# A nanobody against a TetR-family regulator from Acinetobacter

The target is a transcriptional regulator of the TetR family from Acinetobacter, possibly a single domain of the full protein. Its site is mostly helical. One stretch runs from Glu7 to Lys23 and includes Gln15, Ile18, Tyr21 and Gln22. Another sets the hydrophobic Leu112 among Asp108, Gln109, Asp113 and Glu116.

Target sequence: MAFNSHEDLRSYLIQTLIGFYQKITCVENAAFMRLVIERSQSDPELALYLHERGPEYVQKTIACALAQATQQGKINCSQPLHSAIMYFGILRNIEWKVTMGVPMKIDDQEILDHIEYCVDVFLNGHRIS

The binder is a nanobody of 126 residues, with three variable loops, CDR1 to CDR3.

Starting design: QVQLVESGGGLVQAGGSLRLSCAASGNISSILIMGWYRQTPGSQRELVATIRMKNSKYAGNTNYVDSVKGRFTISGDNAKNTVYLQMSSLKPEDTAVYYCNLVAIFGPPGGDPNYWGQGTQVTVSS

Predicted complex (target, then binder):
């Protein structure tokens, strides 16, 4: 994916995390993840298959976008896969809480505040110096 | 389902002004960001401006592509779920189809949170 501006990249990264937030807060997704965790000891091939088709695929997609933005001179990202893993880590604490059934009140505006903050920190760490 | 109604495009001489409007309607649970993109034939759609909507300490925060800073102003009306783009000092290179964009949290898990208008043509003559 080619980006016309740094602002296009920023919007892409924010919107991708909004989509991921919708996925991890879905009751059906949380129930599915609990099932996968429960079965992982007896069916490790299932866990590997799901990892490859979900998390790994999405991480590779973002890694490719970061590499291309670097080639375009929009950012400086020397390790795109490492950066993609860090990027998806932004929402891991929320995903953990939802999956484990930890009671929490989530305001959509506060989540967007958090996402914007984290994406801006992430991009500042990848600025061209 | 979400509908975006755009208005305000047209033909204007270089140096002139236009004001674009976009109103969102339909099954909207929470609008987070609204904005404008533009596209010329044979090019990818590019961001022009965005504005953070609704109740947040970041409400009203704007973002612009460098080529329009100082000339374009985005503003929002949360009560009407409407965004405006005031375009001033227009140049022939601003000629494009302008698309309203809306980002919201609703719909299928992991789906695309973006919603798009049909586009409105802006033509700036020399």
């Amino acid at each position: 994916m080619a980006f016309n501006s740094h602002e296009d990249l920023r919007s892409y990264l924010i919107q991708t995390l909004i989509g991921f937030y919708q996925k991890i807060t879905c009751v059906e997704n949380a129930a599915f993840m609990r099932l996968v965790i429960e079965r992982s000891q007896s069916d490790p091939e299932l866990a590997l298959y799901l990892h490859e088709r979900g998390p790994e695929y999405v991480q590779k997609t973002i890694a490719c976008a970061l590499a291309q933005a670097t080639q375009q001179g929009k950012i400086n990202c020397s390790q795109p896969l490492h950066s993609a893993i860090m990027y998806f880590g932004i929402l891991r604490n929320i995903e953990w809480k939802v999956t484990m059934g930890v009671p929490m009140k989530i305001d959509d505006q506060e989540i967007l505040d958090h996402i914007e903050y984290c994406v801006d920190v992430f991009l500042n760490g990848h600025r061209i110096s | 389902q979400v509908q975006l109604v755009e208005s305000g495009g047209g033909l204007v001489q270089a140096g002139g002004s236009l004001r674009l409007s976009c109103a969102a309607s339909g099954n909207i649970s929470s609008i987070l960001i609204m904005g404008w993109y533009r596209q010329t034939p044979g090019s990818q759609r590019e961001l022009v401006a965005t504005i953070r909507m609704k109740n947040s300490k970041y409400a009203g925060n704007t973002n612009y592509v460098d080529s329009v800073k100082g000339r374009f102003t985005i503003s929002g009306d949360n009560a009407k779920n409407t965004v405006y783009l005031q375009m001033s000092s227009l140049k022939p290179e601003d000629t494009a189809v302008y698309y309203c964009n809306l980002v919201a949290i609703f719909g299928p898990p992991g789906g695309d949170p973006n919603y798009w208008g049909q586009g409105t043509q802006v033509t700036v003559s020399s």

Both chains are numbered sequentially, without an antibody numbering scheme. All structures and binding effects here are model predictions, and experiments might show otherwise. Each mutant carries one swap and is compared with the baseline, the best design so far.

## 1. Asn101Lys

Asn101Lys is predicted to bind far more weakly than the baseline. The binder's Asn101, in CDR3, only grazes the target's Gln15, and with lysine there the complex has no reliable arrangement. So slight a contact does not explain the loss, although a long, charged side chain may be hard to accommodate here.

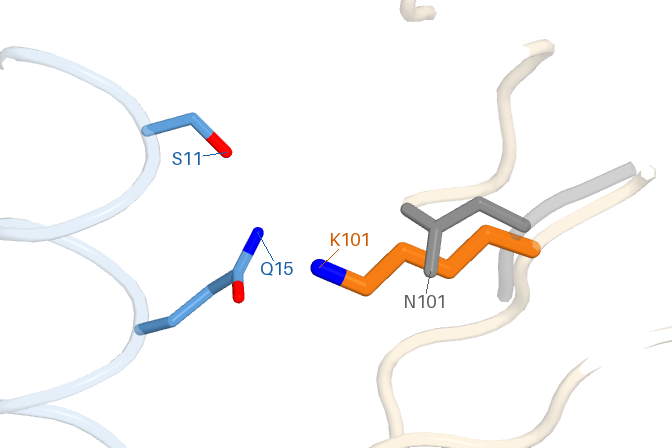
Asn101Lys near the target's Ser11 and Gln15, with the old side chain gray, the new one orange and target residues blue. Here and below, any dashes link polar atoms that lie close in one sampled model; some don't hold up in repeat predictions, and the text doesn't count them.

## 2. Arg52Asn

Per the model, Arg52Asn probably lowers affinity sharply. Arg52 of CDR2 forms salt bridges with the target's Asp113 and Glu116, hydrogen-bonds to the side chain and backbone of Gln109, and lies against Leu112. The mutant cannot be placed with confidence. Asparagine is short and neutral, so it presumably lacks both the reach and the charge that suit this acidic patch.

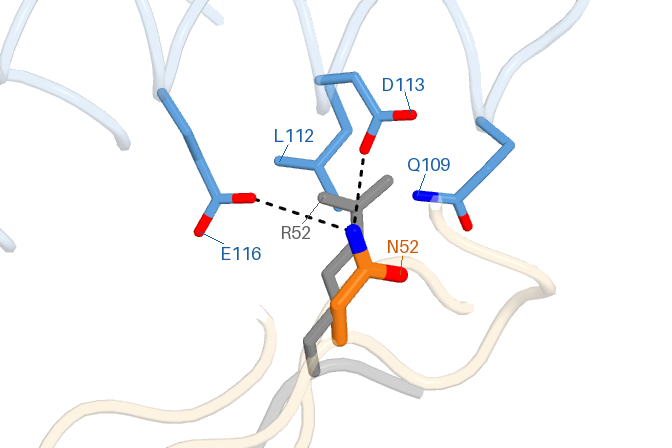
Arg52Asn with the target's Gln109, Leu112, Asp113 and Glu116.

## 3. Asn114Gly

The computed effect of Asn114Gly on binding is strongly unfavorable. Asn114 in CDR3 makes a hydrogen bond to the target's Gln15, a natural pairing of amides, whereas the mutant finds no dependable binding mode. Glycine has no side chain to offer Gln15 and may also loosen the base of the loop.

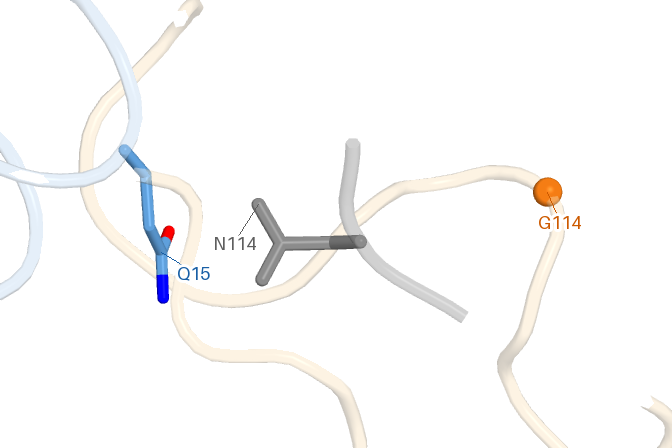
Asn114Gly laid onto the baseline's pose, beside the target's Gln15.

## 4. Lys57Tyr

With Lys57Tyr, modelled binding falls well below the baseline. Lys57 in CDR2 makes only marginal contact with the target's Asp113, yet the tyrosine mutant has no convincing position on the target. Charges attract without close packing, so the lysine may contribute by facing an acidic surface.

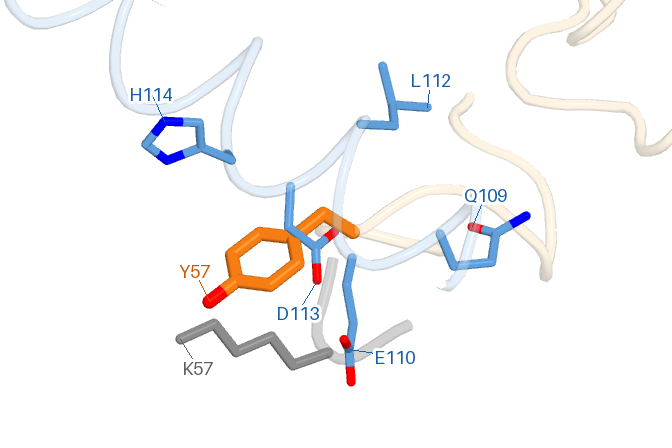
Lys57Tyr laid onto the baseline's pose, near the target's Gln109, Glu110 and Asp113.

## 5. Lys57Leu

The model suggests that Lys57Leu greatly reduces affinity. Leucine replaces the same CDR2 lysine that brushes the target's Asp113, and the complex is again uncertain. An aromatic and an aliphatic replacement fare alike, which points to the lost positive charge as a possible common cause.

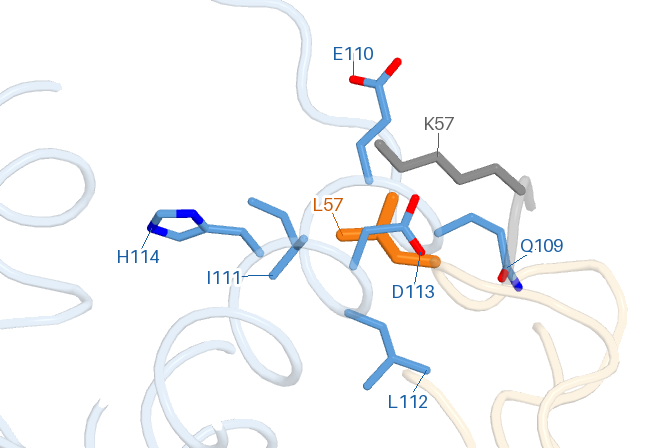
Lys57Leu laid onto the baseline's pose, near the target's Gln109, Glu110 and Asp113.

## 6. Ile33Val

Ile33Val has a markedly unfavorable predicted effect on binding. Ile33 of CDR1 rests on the target's Leu112, a hydrophobic foothold among polar neighbors. Valine is only one carbon smaller, but no trustworthy complex emerges. The packing here seems to depend on an exact fit as well as on nonpolar character.

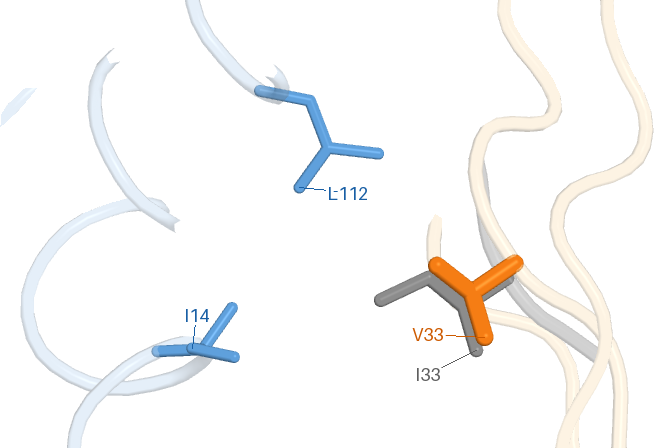
Ile33Val with the target's Ile14 and Leu112.

## 7. Pro108Thr

Pro108Thr is predicted to bind better than the baseline. At this CDR3 position, proline and threonine both just skim the target's Gln22. The change appears further along the loop, where the backbone of the binder's Gly111 gains a hydrogen bond to Gln22. Removing the proline ring may free the loop to turn its main chain toward that amide. This mutant becomes the baseline.

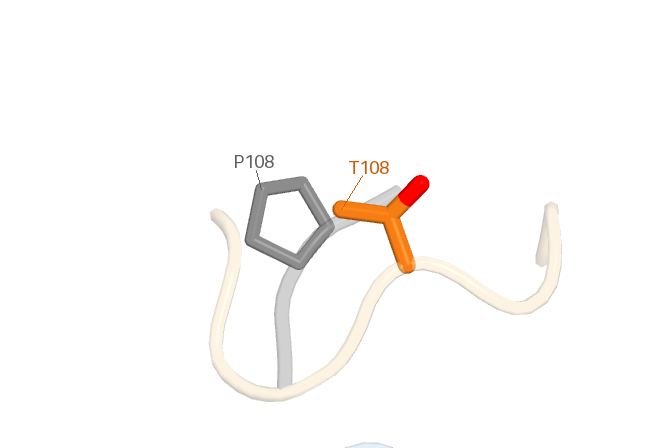
Pro108Thr, with no target residue close enough to be drawn.

## 8. Arg52Asn

According to the model, Arg52Asn probably costs much of the affinity in the Thr108 background too. Here the binder's Arg52 hydrogen-bonds to the target's Gln109, packs against Leu112 and Glu116, and pairs its charge with Asp113 and Glu116. Asparagine again leaves the docking unresolved. The altered CDR3 apparently cannot make up for this CDR2 anchor.

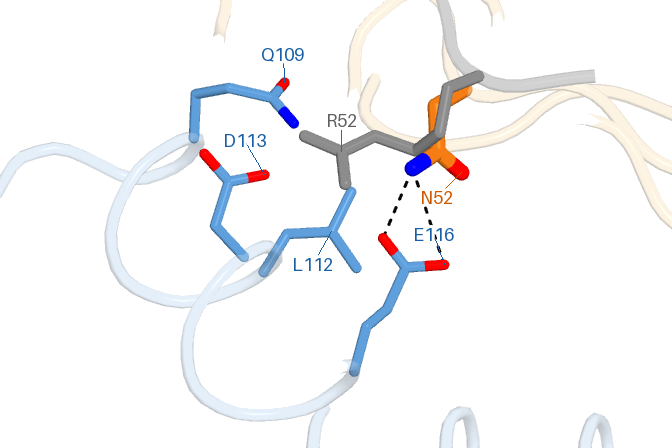
Arg52Asn in the Thr108 background, with the target's Gln109, Leu112, Asp113 and Glu116.

## 9. Ala104Ser

The modelled effect of Ala104Ser on binding is heavily unfavorable. Ala104 in CDR3 has only a glancing contact with the target's Gln22, and the serine mutant cannot be positioned reliably. The contacts offer no explanation, though the added hydroxyl could disturb the way the loop folds.

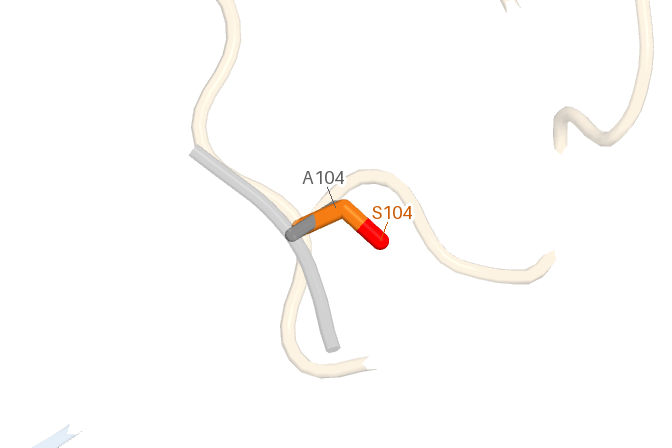
Ala104Ser, with no target residue near enough to be shown.

## 10. Ile33His

Ile33His leaves predicted binding much weaker than the baseline. A polar ring replaces the CDR1 side chain that packs against the target's Leu112, and no credible complex results. Taken with the valine mutant, this suggests that the spot wants both the size and the nonpolar shape of isoleucine.

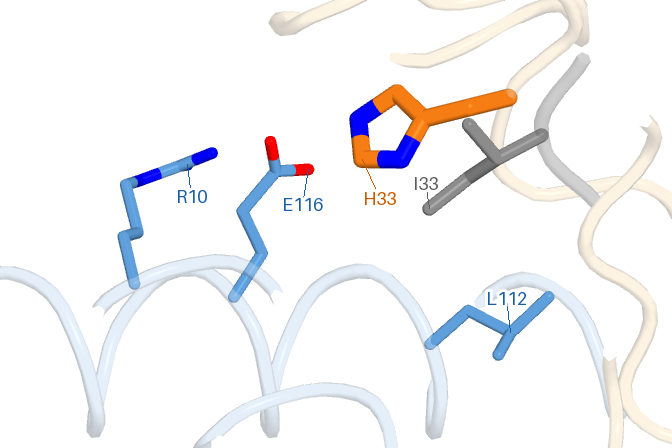
Ile33His with the target's Arg10, Leu112 and Glu116.

## 11. Pro113Ala

Per the model, Pro113Ala probably causes a large drop in affinity. Pro113 in CDR3 lies against the target's Gln15 and Ile18, while alanine merely brushes Gln22. The binder's Val103 gains packing on Ile18, but backbone hydrogen bonds are lost from its Ile31 to the target's Gln109 and from its Gly111 to Gln22. This proline likely supplies both a packing surface and a brace for the loop.

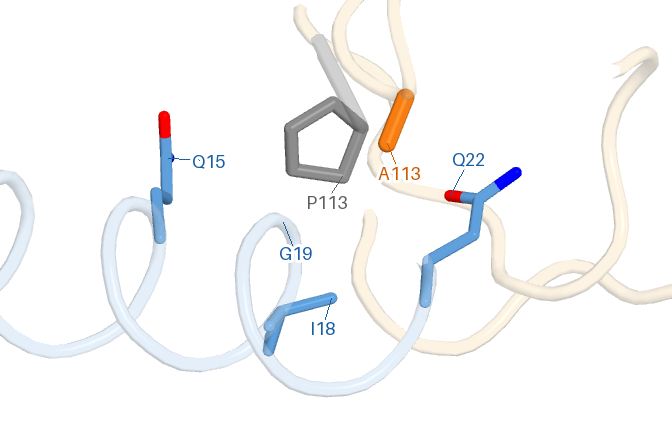
Pro113Ala with the target's Gln15, Ile18, Gly19 and Gln22.

## 12. Asn55Leu

The computed effect of Asn55Leu on binding is favorable. Asn55 in CDR2 hardly reaches the target's Gln109, and leucine has no lasting target contact at all. Elsewhere, the binder's Leu32 and Val103 gain packing on the target's Ile18, and its Lys54 settles against Gln109. In exchange, Leu32 leaves the target's Leu112, and hydrogen bonds are lost from Ser30 to Asp108 and from the Ile31 backbone to Gln109.

The benefit therefore seems indirect, perhaps a shift in seating that covers Ile18 better. The baseline now carries Asn55Leu/Pro108Thr.

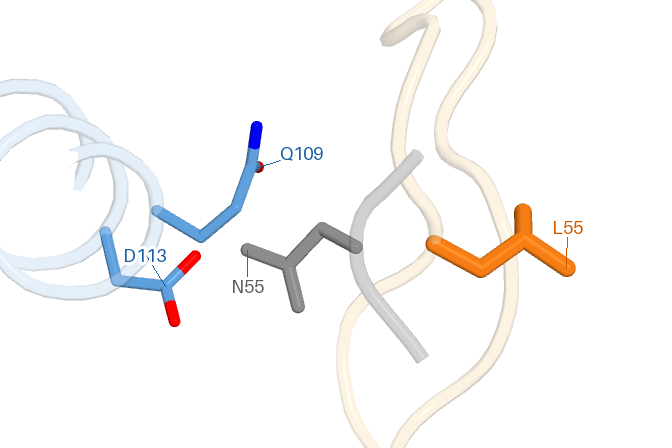
Asn55Leu near the target's Gln109 and Asp113.

## 13. Phe106Gly

With Phe106Gly, predicted binding improves on the baseline. This CDR3 residue hydrogen-bonds to the target's Gln22 through its backbone, so the bond survives removal of the ring. The binder's Ser30 gains a hydrogen bond and packing with the target's Asp108, and its Ser56 gains a hydrogen bond to Asp113, while Pro109 loses its contact with the target's Cys26. A smaller, more flexible residue may let the other loops settle closer. The baseline becomes Asn55Leu/Phe106Gly/Pro108Thr.

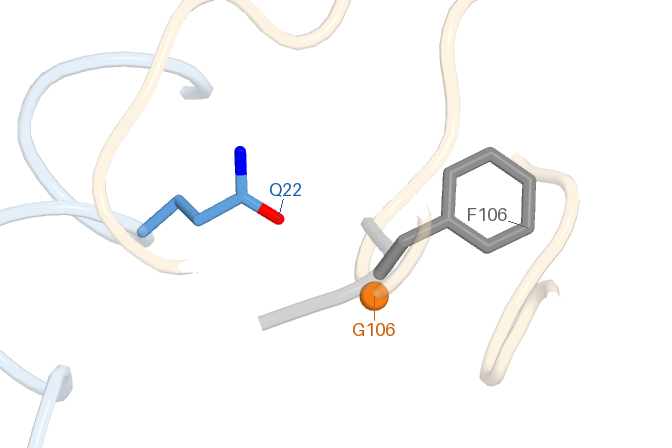
Phe106Gly beside the target's Gln22.

## 14. Asp112Ser

The model indicates that Asp112Ser lowers affinity substantially. Both aspartate and serine at this CDR3 position make only faint contact with the target's Gln22, and no other contact is seen to change. The interface does not account for the result. The aspartate may help to shape its own loop.

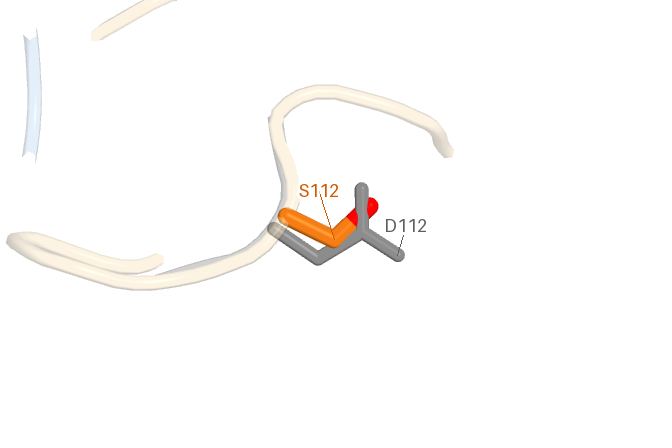
Asp112Ser, with no target residue within drawing distance.

## 15. Ser56Arg

Ser56Arg has a strongly unfavorable predicted effect on binding. Ser56 of CDR2 hydrogen-bonds to the target's Asp113, and with arginine the binder has no well-defined placement. Although a positive charge might seem suited to an acidic surface, this position may have room only for a short hydrogen-bond donor.

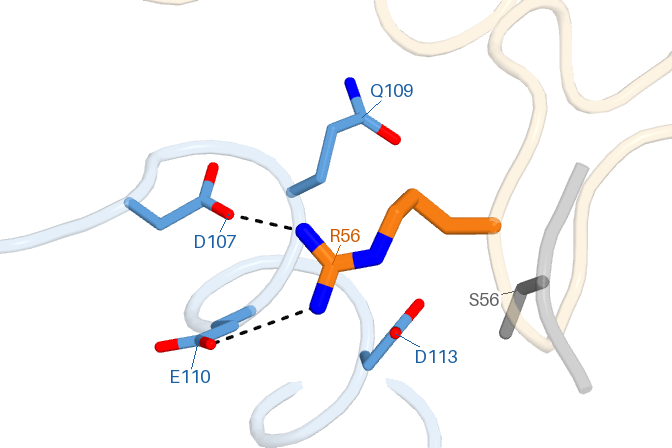
Ser56Arg near the target's Asp107, Gln109, Glu110 and Asp113.

## 16. Ala59Gly

Modelled binding for Ala59Gly is far weaker than for the baseline. The methyl group of Ala59 in CDR2 sits against the target's Glu116, and the glycine mutant yields no secure complex. The swap removes that small contact and adds backbone freedom, either of which could unsettle the loop.

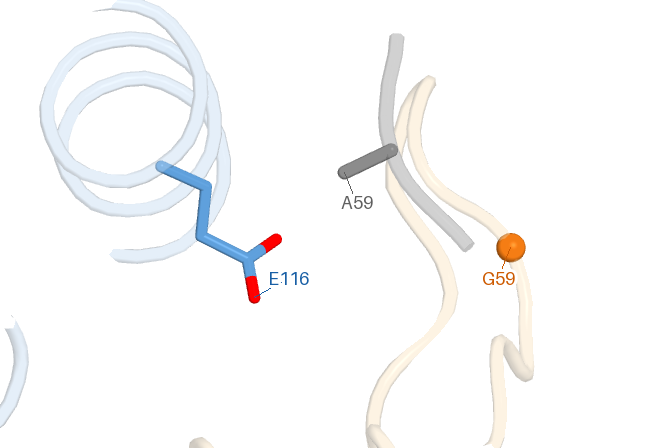
Ala59Gly laid onto the baseline's pose, beside the target's Glu116.

## 17. Ile105Tyr

Per the model, Ile105Tyr probably weakens affinity a great deal. Ile105 in CDR3 packs against the target's Tyr21 and Asp108. Tyrosine keeps those partners, adds packing on Gln22 and hydrogen-bonds to Thr25. The backbone of the binder's Gly107 gains a hydrogen bond to Gln22, but that of Thr108 loses one, and Ser30 no longer packs on the target's Asp108. The larger ring may displace its neighbors, though the contacts leave the size of the loss unexplained.

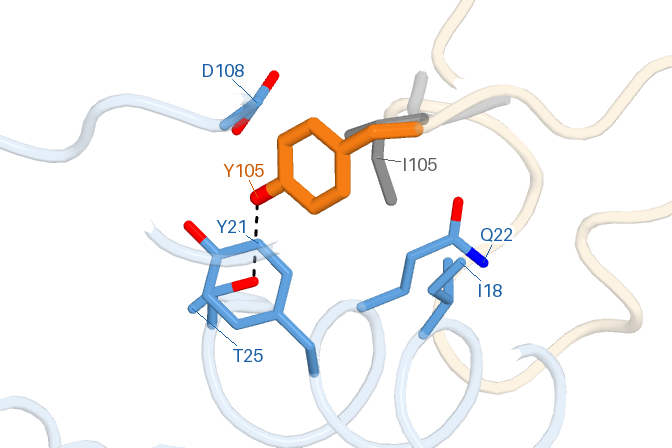
Ile105Tyr with the target's Ile18, Tyr21, Gln22, Thr25 and Asp108.

## The resulting design

The best design is Asn55Leu/Phe106Gly/Pro108Thr. It is predicted to bind far better than the starting nanobody, and its interface is modelled with confidence.

Final design: QVQLVESGGGLVQAGGSLRLSCAASGNISSILIMGWYRQTPGSQRELVATIRMKLSKYAGNTNYVDSVKGRFTISGDNAKNTVYLQMSSLKPEDTAVYYCNLVAIGGTPGGDPNYWGQGTQVTVSS

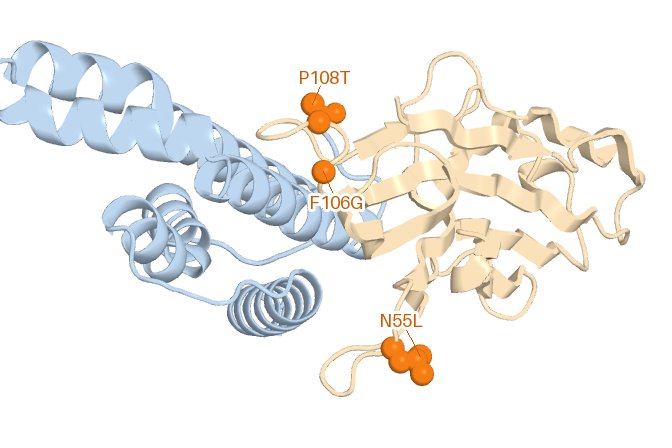
The whole final complex, with the target pale blue, the binder pale orange and the side chains that differ from the start as orange spheres.

## What this target wants from a binder

On the target's acidic helix, the predictions favor a long, positive side chain at binder position 52, where arginine spans Gln109, Asp113 and Glu116. Around it in CDR2 they favor a small donor at 56, lysine at 57 and alanine at 59. The binder's Ser30 adds a hydrogen bond to the target's Asp108.

The target's nonpolar residues call for closely fitted partners. Its Leu112 is met by the binder's Ile33 and Leu32, its Ile18 by Leu32, Val103 and Pro113, and its Tyr21 by Ile105. The target's Gln22 is held by the CDR3 backbone at Gly106, Thr108 and Gly111. Framework residues extend the interface, with Tyr37 bonding to the target's Ser11 and Gln15, and Gln44, Glu46 and Leu47 meeting its N-terminal end, although none of these is varied here.

The models disfavor removing the positive charges at binder positions 52 and 57, trimming Ile33, Ala59, Pro113 or Asn114, and placing larger side chains at 33, 56, 101 or 105. Little contact does not make a position free to change, as the binder's Ala104 and Asp112 show. The predicted gains come from Leu55, Gly106 and Thr108, whose side chains do little or nothing at the interface and which seem to act by improving how the loops sit on the target.